A loop histidine, flanked by an aspartate and a glycine, marks the site on bacterial toluene monooxygenase addressed here by an antibody Fv. Around it lie strands bearing charged and aromatic side chains. All structures and binding effects are computational predictions, with no experimental measurement behind them.

Target sequence: MNPIENAGFTHVGPVLESSETARGIVRAIQSLNPEVEIYDHGAYLRVLAPQRCVVTRIAIERTLGRTFHLPSDLECVMPSFKGQFFVNESEARWTAGNT

Starting Fv: VH: QVQLVQSGAEVKETGESLNISCKVSGNSSTHYVISWVRQMPGNGLEWMGRILVRKSKTNYRPSFQGHVTISADKSTSTAYLQWRSLKASDTAMYYCARELLEGGGGGGTNEEARIWGQGTMVTVSS VL: EIVMTQSPLTLPVTPGAPASISCRSSQSFLDSNKNLLLDWYLQKPGQSPQLLIYLVSERYSGVPDRFSGSGSGTDFTLKISRVEAEDVGVYYCMQDNRYMDFGQGTRLEIK

The predicted pose of the binder on its target:
Amino acid sequence: MNPIENAGFTHVGPVLESSETARGIVRAIQSLNPEVEIYDHGAYLRVLAPQRCVVTRIAIERTLGRTFHLPSDLECVMPSFKGQFFVNESEARWTAGNT
Amino acid sequence: QVQLVQSGAEVKETGESLNISCKVSGNSSTHYVISWVRQMPGNGLEWMGRILVRKSKTNYRPSFQGHVTISADKSTSTAYLQWRSLKASDTAMYYCARELLEGGGGGGTNEEARIWGQGTMVTVSS
Amino acid sequence: EIVMTQSPLTLPVTPGAPASISCRSSQSFLDSNKNLLLDWYLQKPGQSPQLLIYLVSERYSGVPDRFSGSGSGTDFTLKISRVEAEDVGVYYCMQDNRYMDFGQGTRLEIK
Repeated sequence: MNPIENAGFTHVGPVLESSETARGIVRAIQSLNPEVEIYDHGAYLRVLAPQRCVVTRIAIERTLGRTFHLPSDLECVMPSFKGQFFVNESEARWTAGNT
Repeated sequence: QVQLVQSGAEVKETGESLNISCKVSGNSSTHYVISWVRQMPGNGLEWMGRILVRKSKTNYRPSFQGHVTISADKSTSTAYLQWRSLKASDTAMYYCARELLEGGGGGGTNEEARIWGQGTMVTVSS
Repeated sequence: EIVMTQSPLTLPVTPGAPASISCRSSQSFLDSNKNLLLDWYLQKPGQSPQLLIYLVSERYSGVPDRFSGSGSGTDFTLKISRVEAEDVGVYYCMQDNRYMDFGQGTRLEIK
């Protein structure tokens, strides 16, 4: 694996406070991002995907078994993230960005 | 500028209790994690545990579970490391370190554990 | 729990020369992922540790570009292209997963 020649992040994704909601979000993320890595730090979860991490409202609702509203319900459990954050009613994305 | 300011050096005897502190000054966020790290004389760094300050959720290295208590008071931005009964083997330098979890943005440079306190020397005599 | 093994444990270097410190994780390569949360710290004599590199290869703000990190899987390396007197101290790798597991440290010395 070669070092990154250019500046910028190589891995992106949310940091989530541990909860059943956060774990459902993580499962939805895993279903849509096959290279994603999940770090369970006990009190919180860190999600890192190479270049791009995406999750849809529908995938989250499927894993939780209940209604989930973007962006508000995500923001309740996401104190931080890495990357460029974009969200609408249907999906949330974290992408590698330039400075 | 954000600083982690630890309480002063302690000289104690075995069996005494102790509470040392780590205050985060210059920071307006409540979304951060404080770790405690032990460095015994002449030795390397040994992580003890961490606390997510906003929720007071802890995560201990198993060897320290039950031997120390990590707590926090988010209203004063202060984390604590506590012993109920000190042992001579508790003689060490103790550092706190902060990881900011507040919403980042493109750079992400402030979302890592990047700031350490100055250390608190604890000396426990038998 | 993960054991992080550093090599060498003591590294004498002539001023201006390059230096290289390795760090190996006991985490199985087959357990897959996940060694991206790998940091390097420097503890200068009499000081608190300070972050140099995070996420394997990202330099922390203010860290000179003569410091670089690389690696994947279980093997990681910190390189200093030209060692300066201010670089003296003990270098630690650290892998953060369930616990933060530090290496035993590498003392860099100027000869």

Numbering is sequential along each chain. In the starting model, the heavy chain forms salt bridges with target E17, R46 and K82 and rests against Y44 and P79, while the light chain covers the E37–H41 stretch. This Fv is the first lead.

## Design 1

Heavy-chain H31N + light-chain N33K changes both first CDRs, where the histidine lies against target P79 and the asparagine against E37. The pair is a predicted gain for binding and becomes the current lead.

Both new residues only graze those partners, and light-chain L36 trades contact with target E37 for L48. A lysine near E37 may offer favorable charge, but no salt bridge appears, and neither mutation can be credited alone.

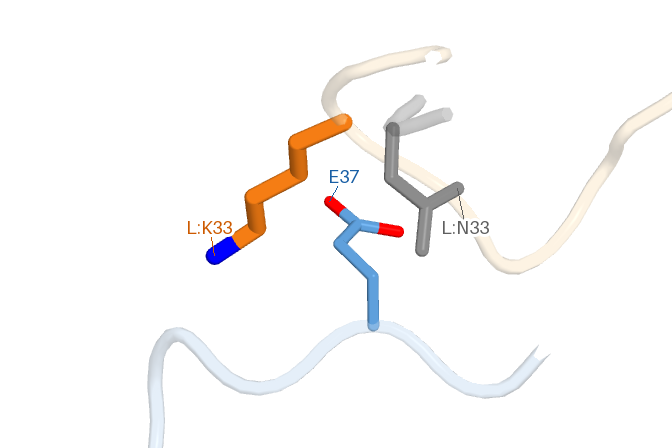
Light-chain N33K beside target E37, with the old side chain gray, the new one orange and target residues blue. Only one of the repeated predictions is pictured each time, with dashes for its possible hydrogen bonds; the discussion ignores those that don't recur across predictions.

## Design 2

Heavy-chain L52N replaces a CDR-H2 leucine that rests on target A43. The variant's predicted grip on the target is much looser than before, and the mutation is dropped.

The asparagine cannot be placed with confidence, so the contacts give no explanation. A polar amide may be a poor substitute for leucine against an alanine methyl group.

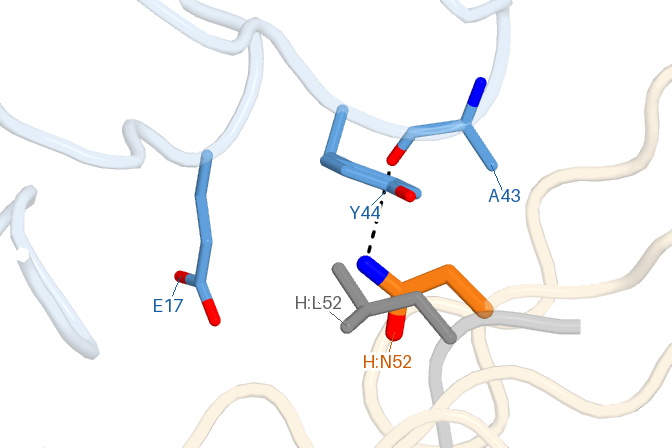
Heavy-chain L52N with target E17, A43 and Y44.

## Design 3

This design combines heavy-chain G106F with light-chain S32K + L55E. The CDR-H3 glycine grazes target F9, the CDR-L1 serine hydrogen-bonds to E37, and the CDR-L2 leucine brushes K82. The computed outcome is a gain in binding, and all three mutations enter the current lead.

Light-chain E55 forms a salt bridge with target K82, and light-chain D96 gains a hydrogen bond to H41. Light-chain K32 only skims E37, and heavy-chain F106 has no consistent partner in this model. The new polar contacts are possible contributors, but this design does not separate the three mutations.

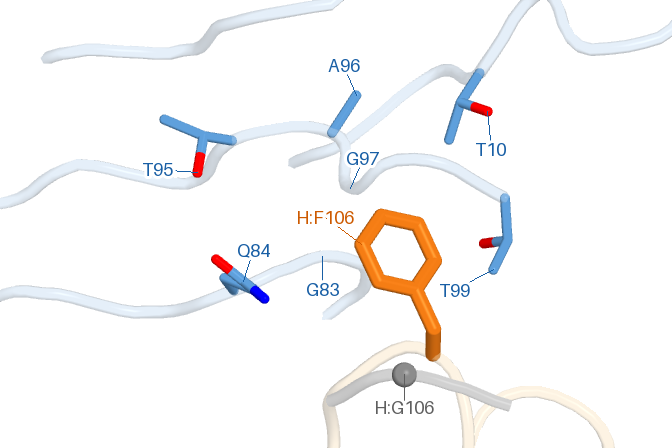
Heavy-chain G106F with nearby target residues, including G83, Q84, A96 and G97.

## Design 4

Heavy-chain N59S shortens a CDR-H2 residue that sits against target G42. The prediction places it far below the current lead, which stands.

The serine keeps the G42 contact and adds a hydrogen bond to the backbone of target H41, while heavy-chain G103 loses a backbone hydrogen bond to S80. These small changes do not readily explain so large a loss.

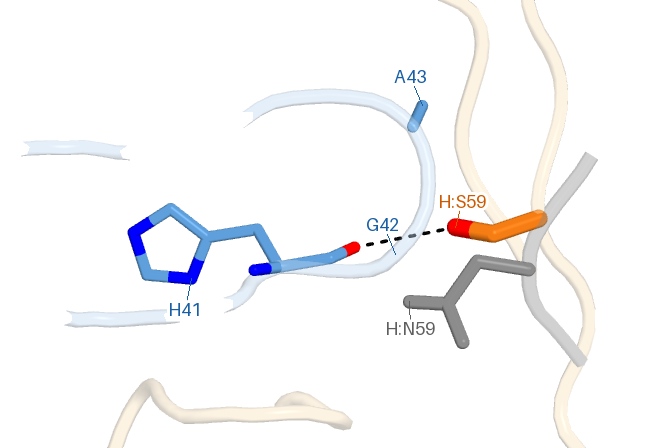
Heavy-chain N59S with target H41, G42 and A43.

## Design 5

In heavy-chain G103A + light-chain K32P, the CDR-H3 glycine starts with backbone hydrogen bonds to target S80 and F81, and the lysine has only marginal contact with E37. The combination is a predicted loss for binding and is set aside.

Heavy-chain A103 makes neither bond, light-chain P32 has no stable contact, and heavy-chain L52 leaves target E17. Glycine may permit a backbone approach that alanine hinders, although the proline could also be responsible.

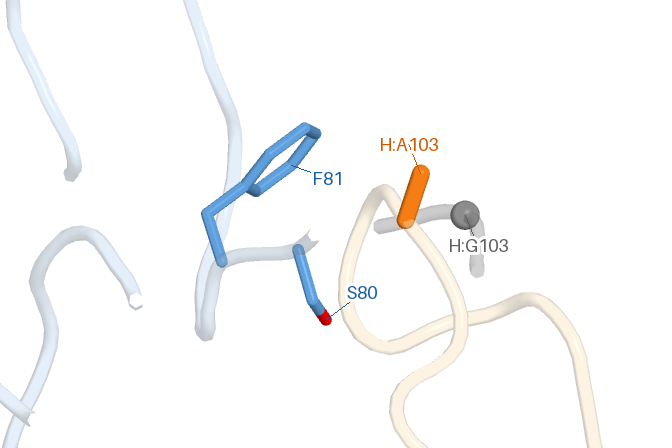
Heavy-chain G103A with target S80 and F81.

## Design 6

Heavy-chain R54K + F106V alters a CDR-H2 arginine paired with target E17 and a phenylalanine without a consistent partner. This variant's modelled grip is looser than before, so the current lead is kept.

Heavy-chain K54 retains the charge but not the salt bridge, and V106 finds no steady contact. Arginine's broad guanidinium group may engage the carboxylate better than lysine does, though the valine may share in the loss.

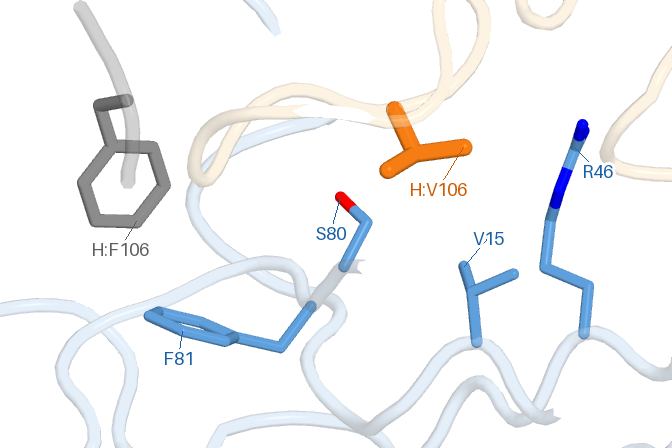
Heavy-chain F106V, with the old binder superposed on the new pose, and target V15, R46, S80 and F81.

## Design 7

Heavy-chain L52Y + light-chain L37Y exchanges two leucines for tyrosines. The first touches target E17 and A43, and the second, in CDR-L1, lies across Y39, R46 and L48. The predicted outcome is a large loss of binding, and neither is retained.

Heavy-chain Y52 keeps both contacts and adds a hydrogen bond to E17, but light-chain Y37 holds only L48. Heavy-chain K57 and G103 lose their hydrogen bonds to target S18 and S80, and light-chain R98 leaves G42. One or both rings may be too bulky for surfaces that leucine fits.

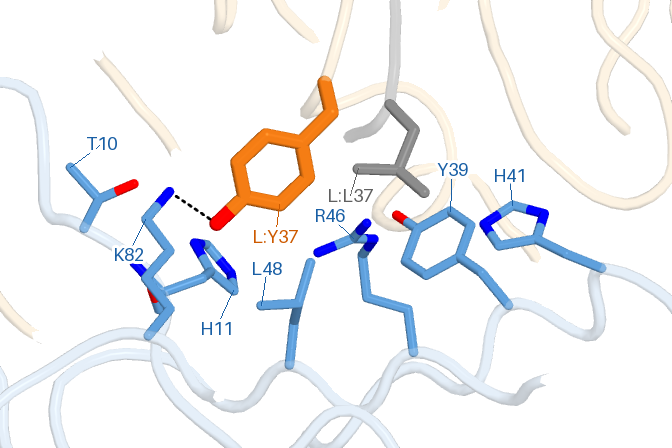
Light-chain L37Y with surrounding target residues, including Y39, R46 and L48.

## Design 8

Heavy-chain R50P replaces the arginine at the start of CDR-H2, which lies against target H41. Modelling ranks it far below the current lead, and it goes no further.

The proline scarcely reaches H41, and the pose shifts. Heavy-chain N59 gains a hydrogen bond to the H41 backbone, but light-chain D96 and R98 lose packing on H41 and G42, and the heavy-chain G103 bond to S80 disappears. Proline probably both removes support for the histidine and distorts the binder's strand.

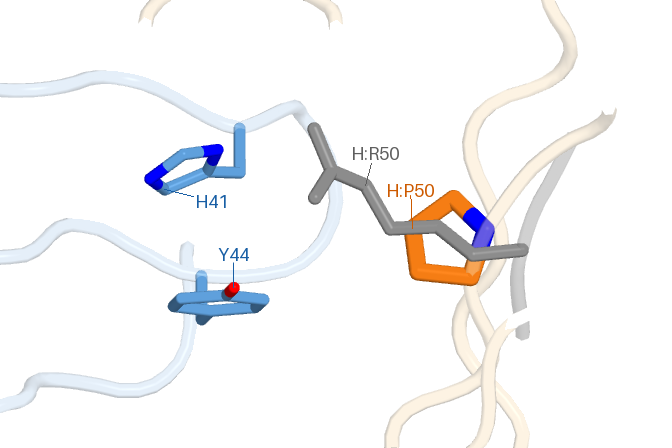
Heavy-chain R50P with target H41 and Y44.

## Design 9

Heavy-chain F106L changes only the CDR-H3 phenylalanine, which has no steady target contact in the current lead. The mutation is a computed loss for binding, and phenylalanine stays.

The leucine brushes target F81, and heavy-chain G103 loses its bond to S80. Direct contacts explain little here. Together with design 6, the result suggests that an aromatic ring suits this loop better than a smaller aliphatic group.

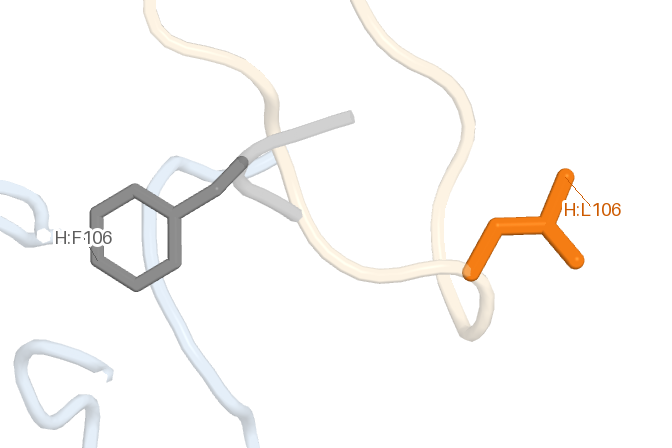
Heavy-chain F106L, with the old binder superposed on the new pose and no target residue close enough to be drawn.

## Design 10

Heavy-chain G103A + G104A adds methyl groups to adjacent CDR-H3 glycines. The first hydrogen-bonds to target S80 and F81, and the second skims F81. The expected grip is looser than before, and both glycines are kept.

Heavy-chain A103 now leans on F81 without either hydrogen bond, while A104 remains peripheral. As in design 5, alanine at position 103 accompanies the loss of backbone pairing, which side-chain contact apparently does not replace. Neither design tests it alone.

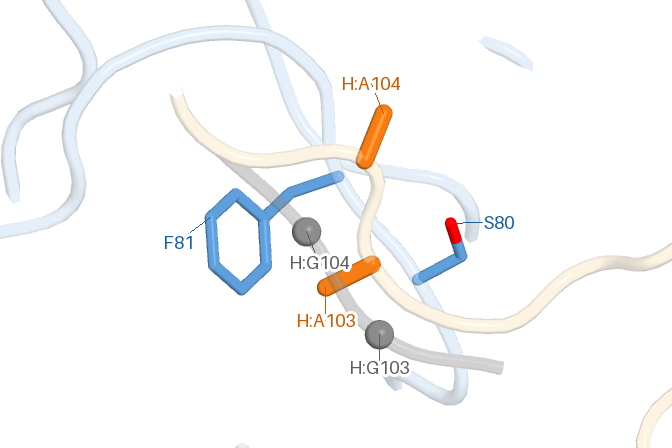
Heavy-chain G103A + G104A with target S80 and F81.

## Design 11

Light-chain E55L restores the original CDR-L2 leucine in place of the glutamate paired with target K82. The modelled outcome is a gain in binding, and this design becomes the current lead.

The leucine settles on target A7, light-chain L36 and V56 gain contact with I4, and heavy-chain L101 with P79. Nonpolar packing near the target's N terminus seems to outweigh the salt bridge, so the gain in design 3 probably came from its other mutations. The heavy-chain G103 bond to S80 is lost here too, which suggests that it is dispensable.

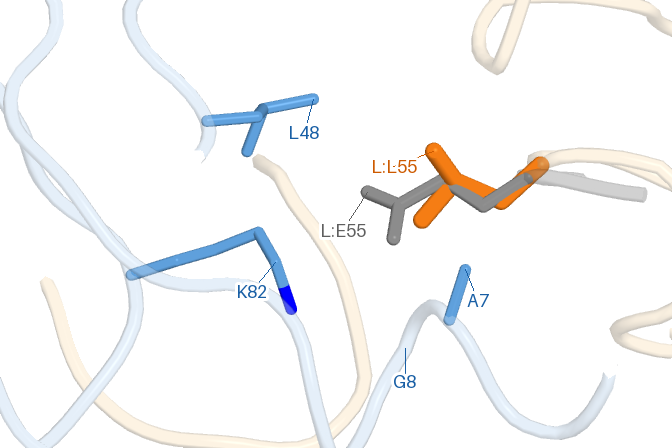
Light-chain E55L with target A7, G8, L48 and K82.

## Design 12

Light-chain E58D shortens a CDR-L2 glutamate that contacts target N6 and G8 and hydrogen-bonds to the backbone of A7 and G8. The calculation puts it below the current lead, and it is not adopted.

The aspartate only grazes A7, G8 and F9. Light-chain K33, L36 and L55 also lose packing on target E37, I4 and A7, respectively. Since the charge is unchanged, the likely cause is a carboxylate that no longer reaches the backbone amides.

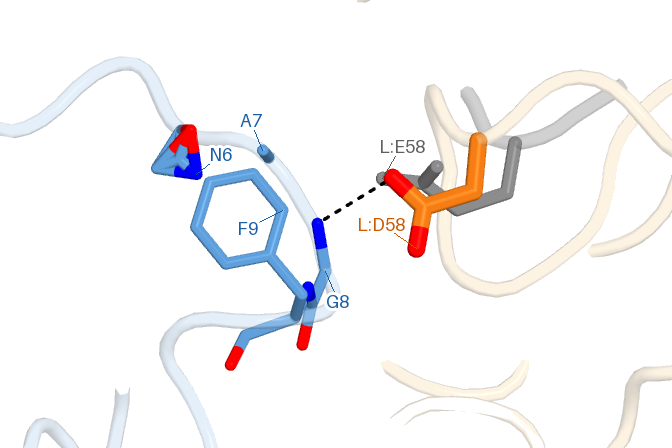
Light-chain E58D with target N6, A7, G8 and F9.

## Design 13

Heavy-chain G104L introduces a branched side chain at a glycine that just brushes target F81. It is a large predicted loss for binding and is discarded.

The leucine makes only glancing contact with target P79, S80 and F81, and the pose moves. Heavy-chain N31 gains a hydrogen bond to the P79 backbone, but heavy-chain L52 leaves A43, E99 loses its bond to Y44, and G103 no longer pairs with F81. Consistent with design 10, the loop seems to need glycine's small size or flexibility here.

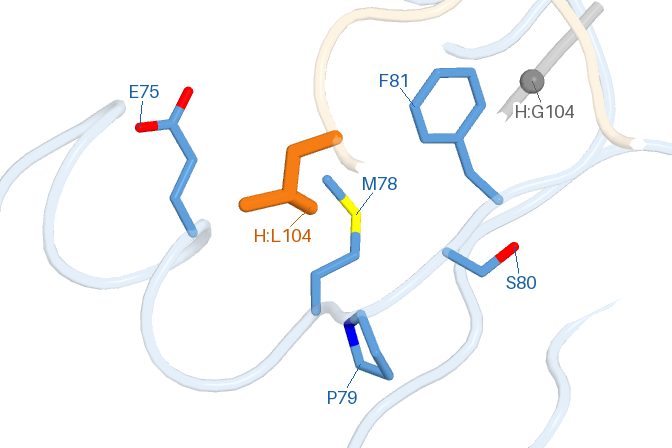
Heavy-chain G104L, with the old binder superposed on the new pose, and target E75, M78, P79, S80 and F81.

## Design 14

Heavy-chain N59I + E102I replaces the asparagine resting on target G42 and a CDR-H3 glutamate at the fringe of P79 and S80. The variant's computed grip is much looser than before, leaving the current lead in place.

Heavy-chain I59 contacts G42 and A43, I102 contacts P79, and N110 reaches F9. However, the pose shifts, and heavy-chain E99 loses its salt bridge with R46, L101 its contact with P79, and G103 its pairing with F81. The added nonpolar contacts apparently cannot offset these losses. Design 4 also hints at a preference for asparagine at position 59, but either isoleucine could be responsible.

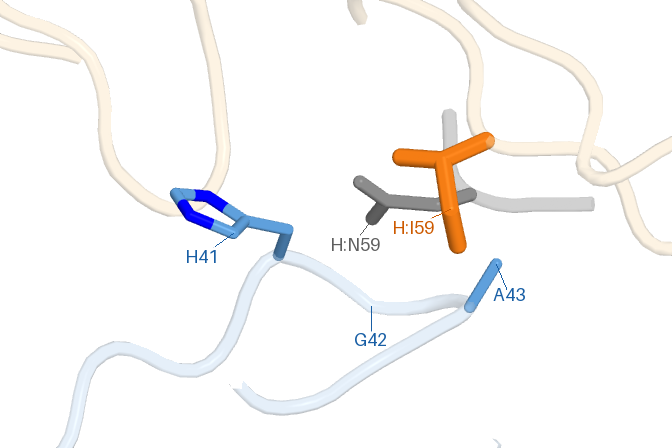
Heavy-chain N59I with target H41, G42 and A43.

## Design 15

This design joins heavy-chain K57N to light-chain K33N + V56T. Heavy-chain K57 hydrogen-bonds to the backbone of target S18, light-chain K33 contacts E37 and bonds to the I38 backbone, and light-chain V56 rests on I4. The predicted outcome is a large loss of binding, and none is carried forward.

Heavy-chain N57 instead touches A43 and bonds to its backbone, light-chain N33 only skims E37 and Y39, and T56 has no stable partner. Heavy-chain K55 gains a salt bridge with E17, but heavy-chain L52, L101 and G103 lose their holds on A43, P79 and F81. Shorter reach and lost nonpolar contact may both contribute, in unknown shares.

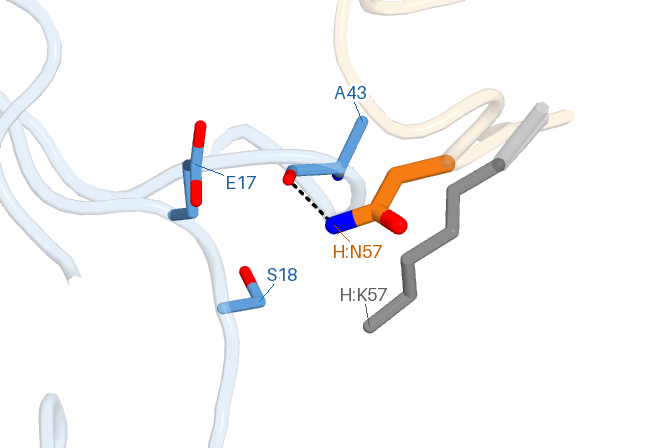
Heavy-chain K57N with target E17, S18 and A43.

## Final design and target preferences

Design 11 is the best overall, with predicted binding far better than at the start and a confidently modelled interface. It carries heavy-chain H31N + G106F and light-chain S32K + N33K.

Final Fv: VH: QVQLVQSGAEVKETGESLNISCKVSGNSSTNYVISWVRQMPGNGLEWMGRILVRKSKTNYRPSFQGHVTISADKSTSTAYLQWRSLKASDTAMYYCARELLEGGGFGGTNEEARIWGQGTMVTVSS VL: EIVMTQSPLTLPVTPGAPASISCRSSQSFLDKKKNLLLDWYLQKPGQSPQLLIYLVSERYSGVPDRFSGSGSGTDFTLKISRVEAEDVGVYYCMQDNRYMDFGQGTRLEIK

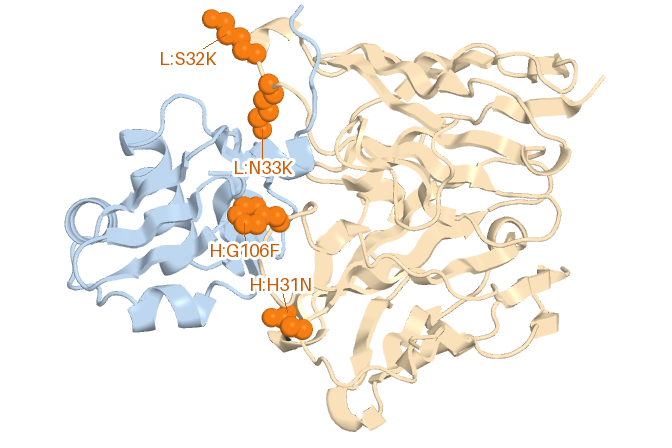
The final complex, with the target pale blue, the binder pale orange and side chains that differ from the start shown as orange spheres.

On the heavy chain, the predictions favor R50 against target H41, L52 against A43 and N59 against G42, with R54 paired to E17 and K57 reaching S18, although the last two are tested only in combinations. In CDR-H3, they favor glycines at 103 and 104, where the loop runs along the backbone of target F81, and phenylalanine at 106, which in the final model lies on G83, Q84, A96 and G97. Heavy-chain E99, bonded to target Y44 and R46, and L101, resting on V15, Y44 and P79, support the interface but are never mutated.

On the light chain, the predictions favor nonpolar L55 and V56 against target A7 and I4, and the full length of E58 for the A7–G8 backbone. K33 beside target E37 and L37 across Y39 and R46 also appear preferred, though they and V56 are never changed alone.

The models disfavor shortening side chains that reach polar partners, adding bulk at heavy-chain G103 or G104, placing proline at heavy-chain position 50, and replacing the packed leucines with polar or larger residues. Above all, they favor preserving the existing fit over adding an isolated hydrogen bond or salt bridge.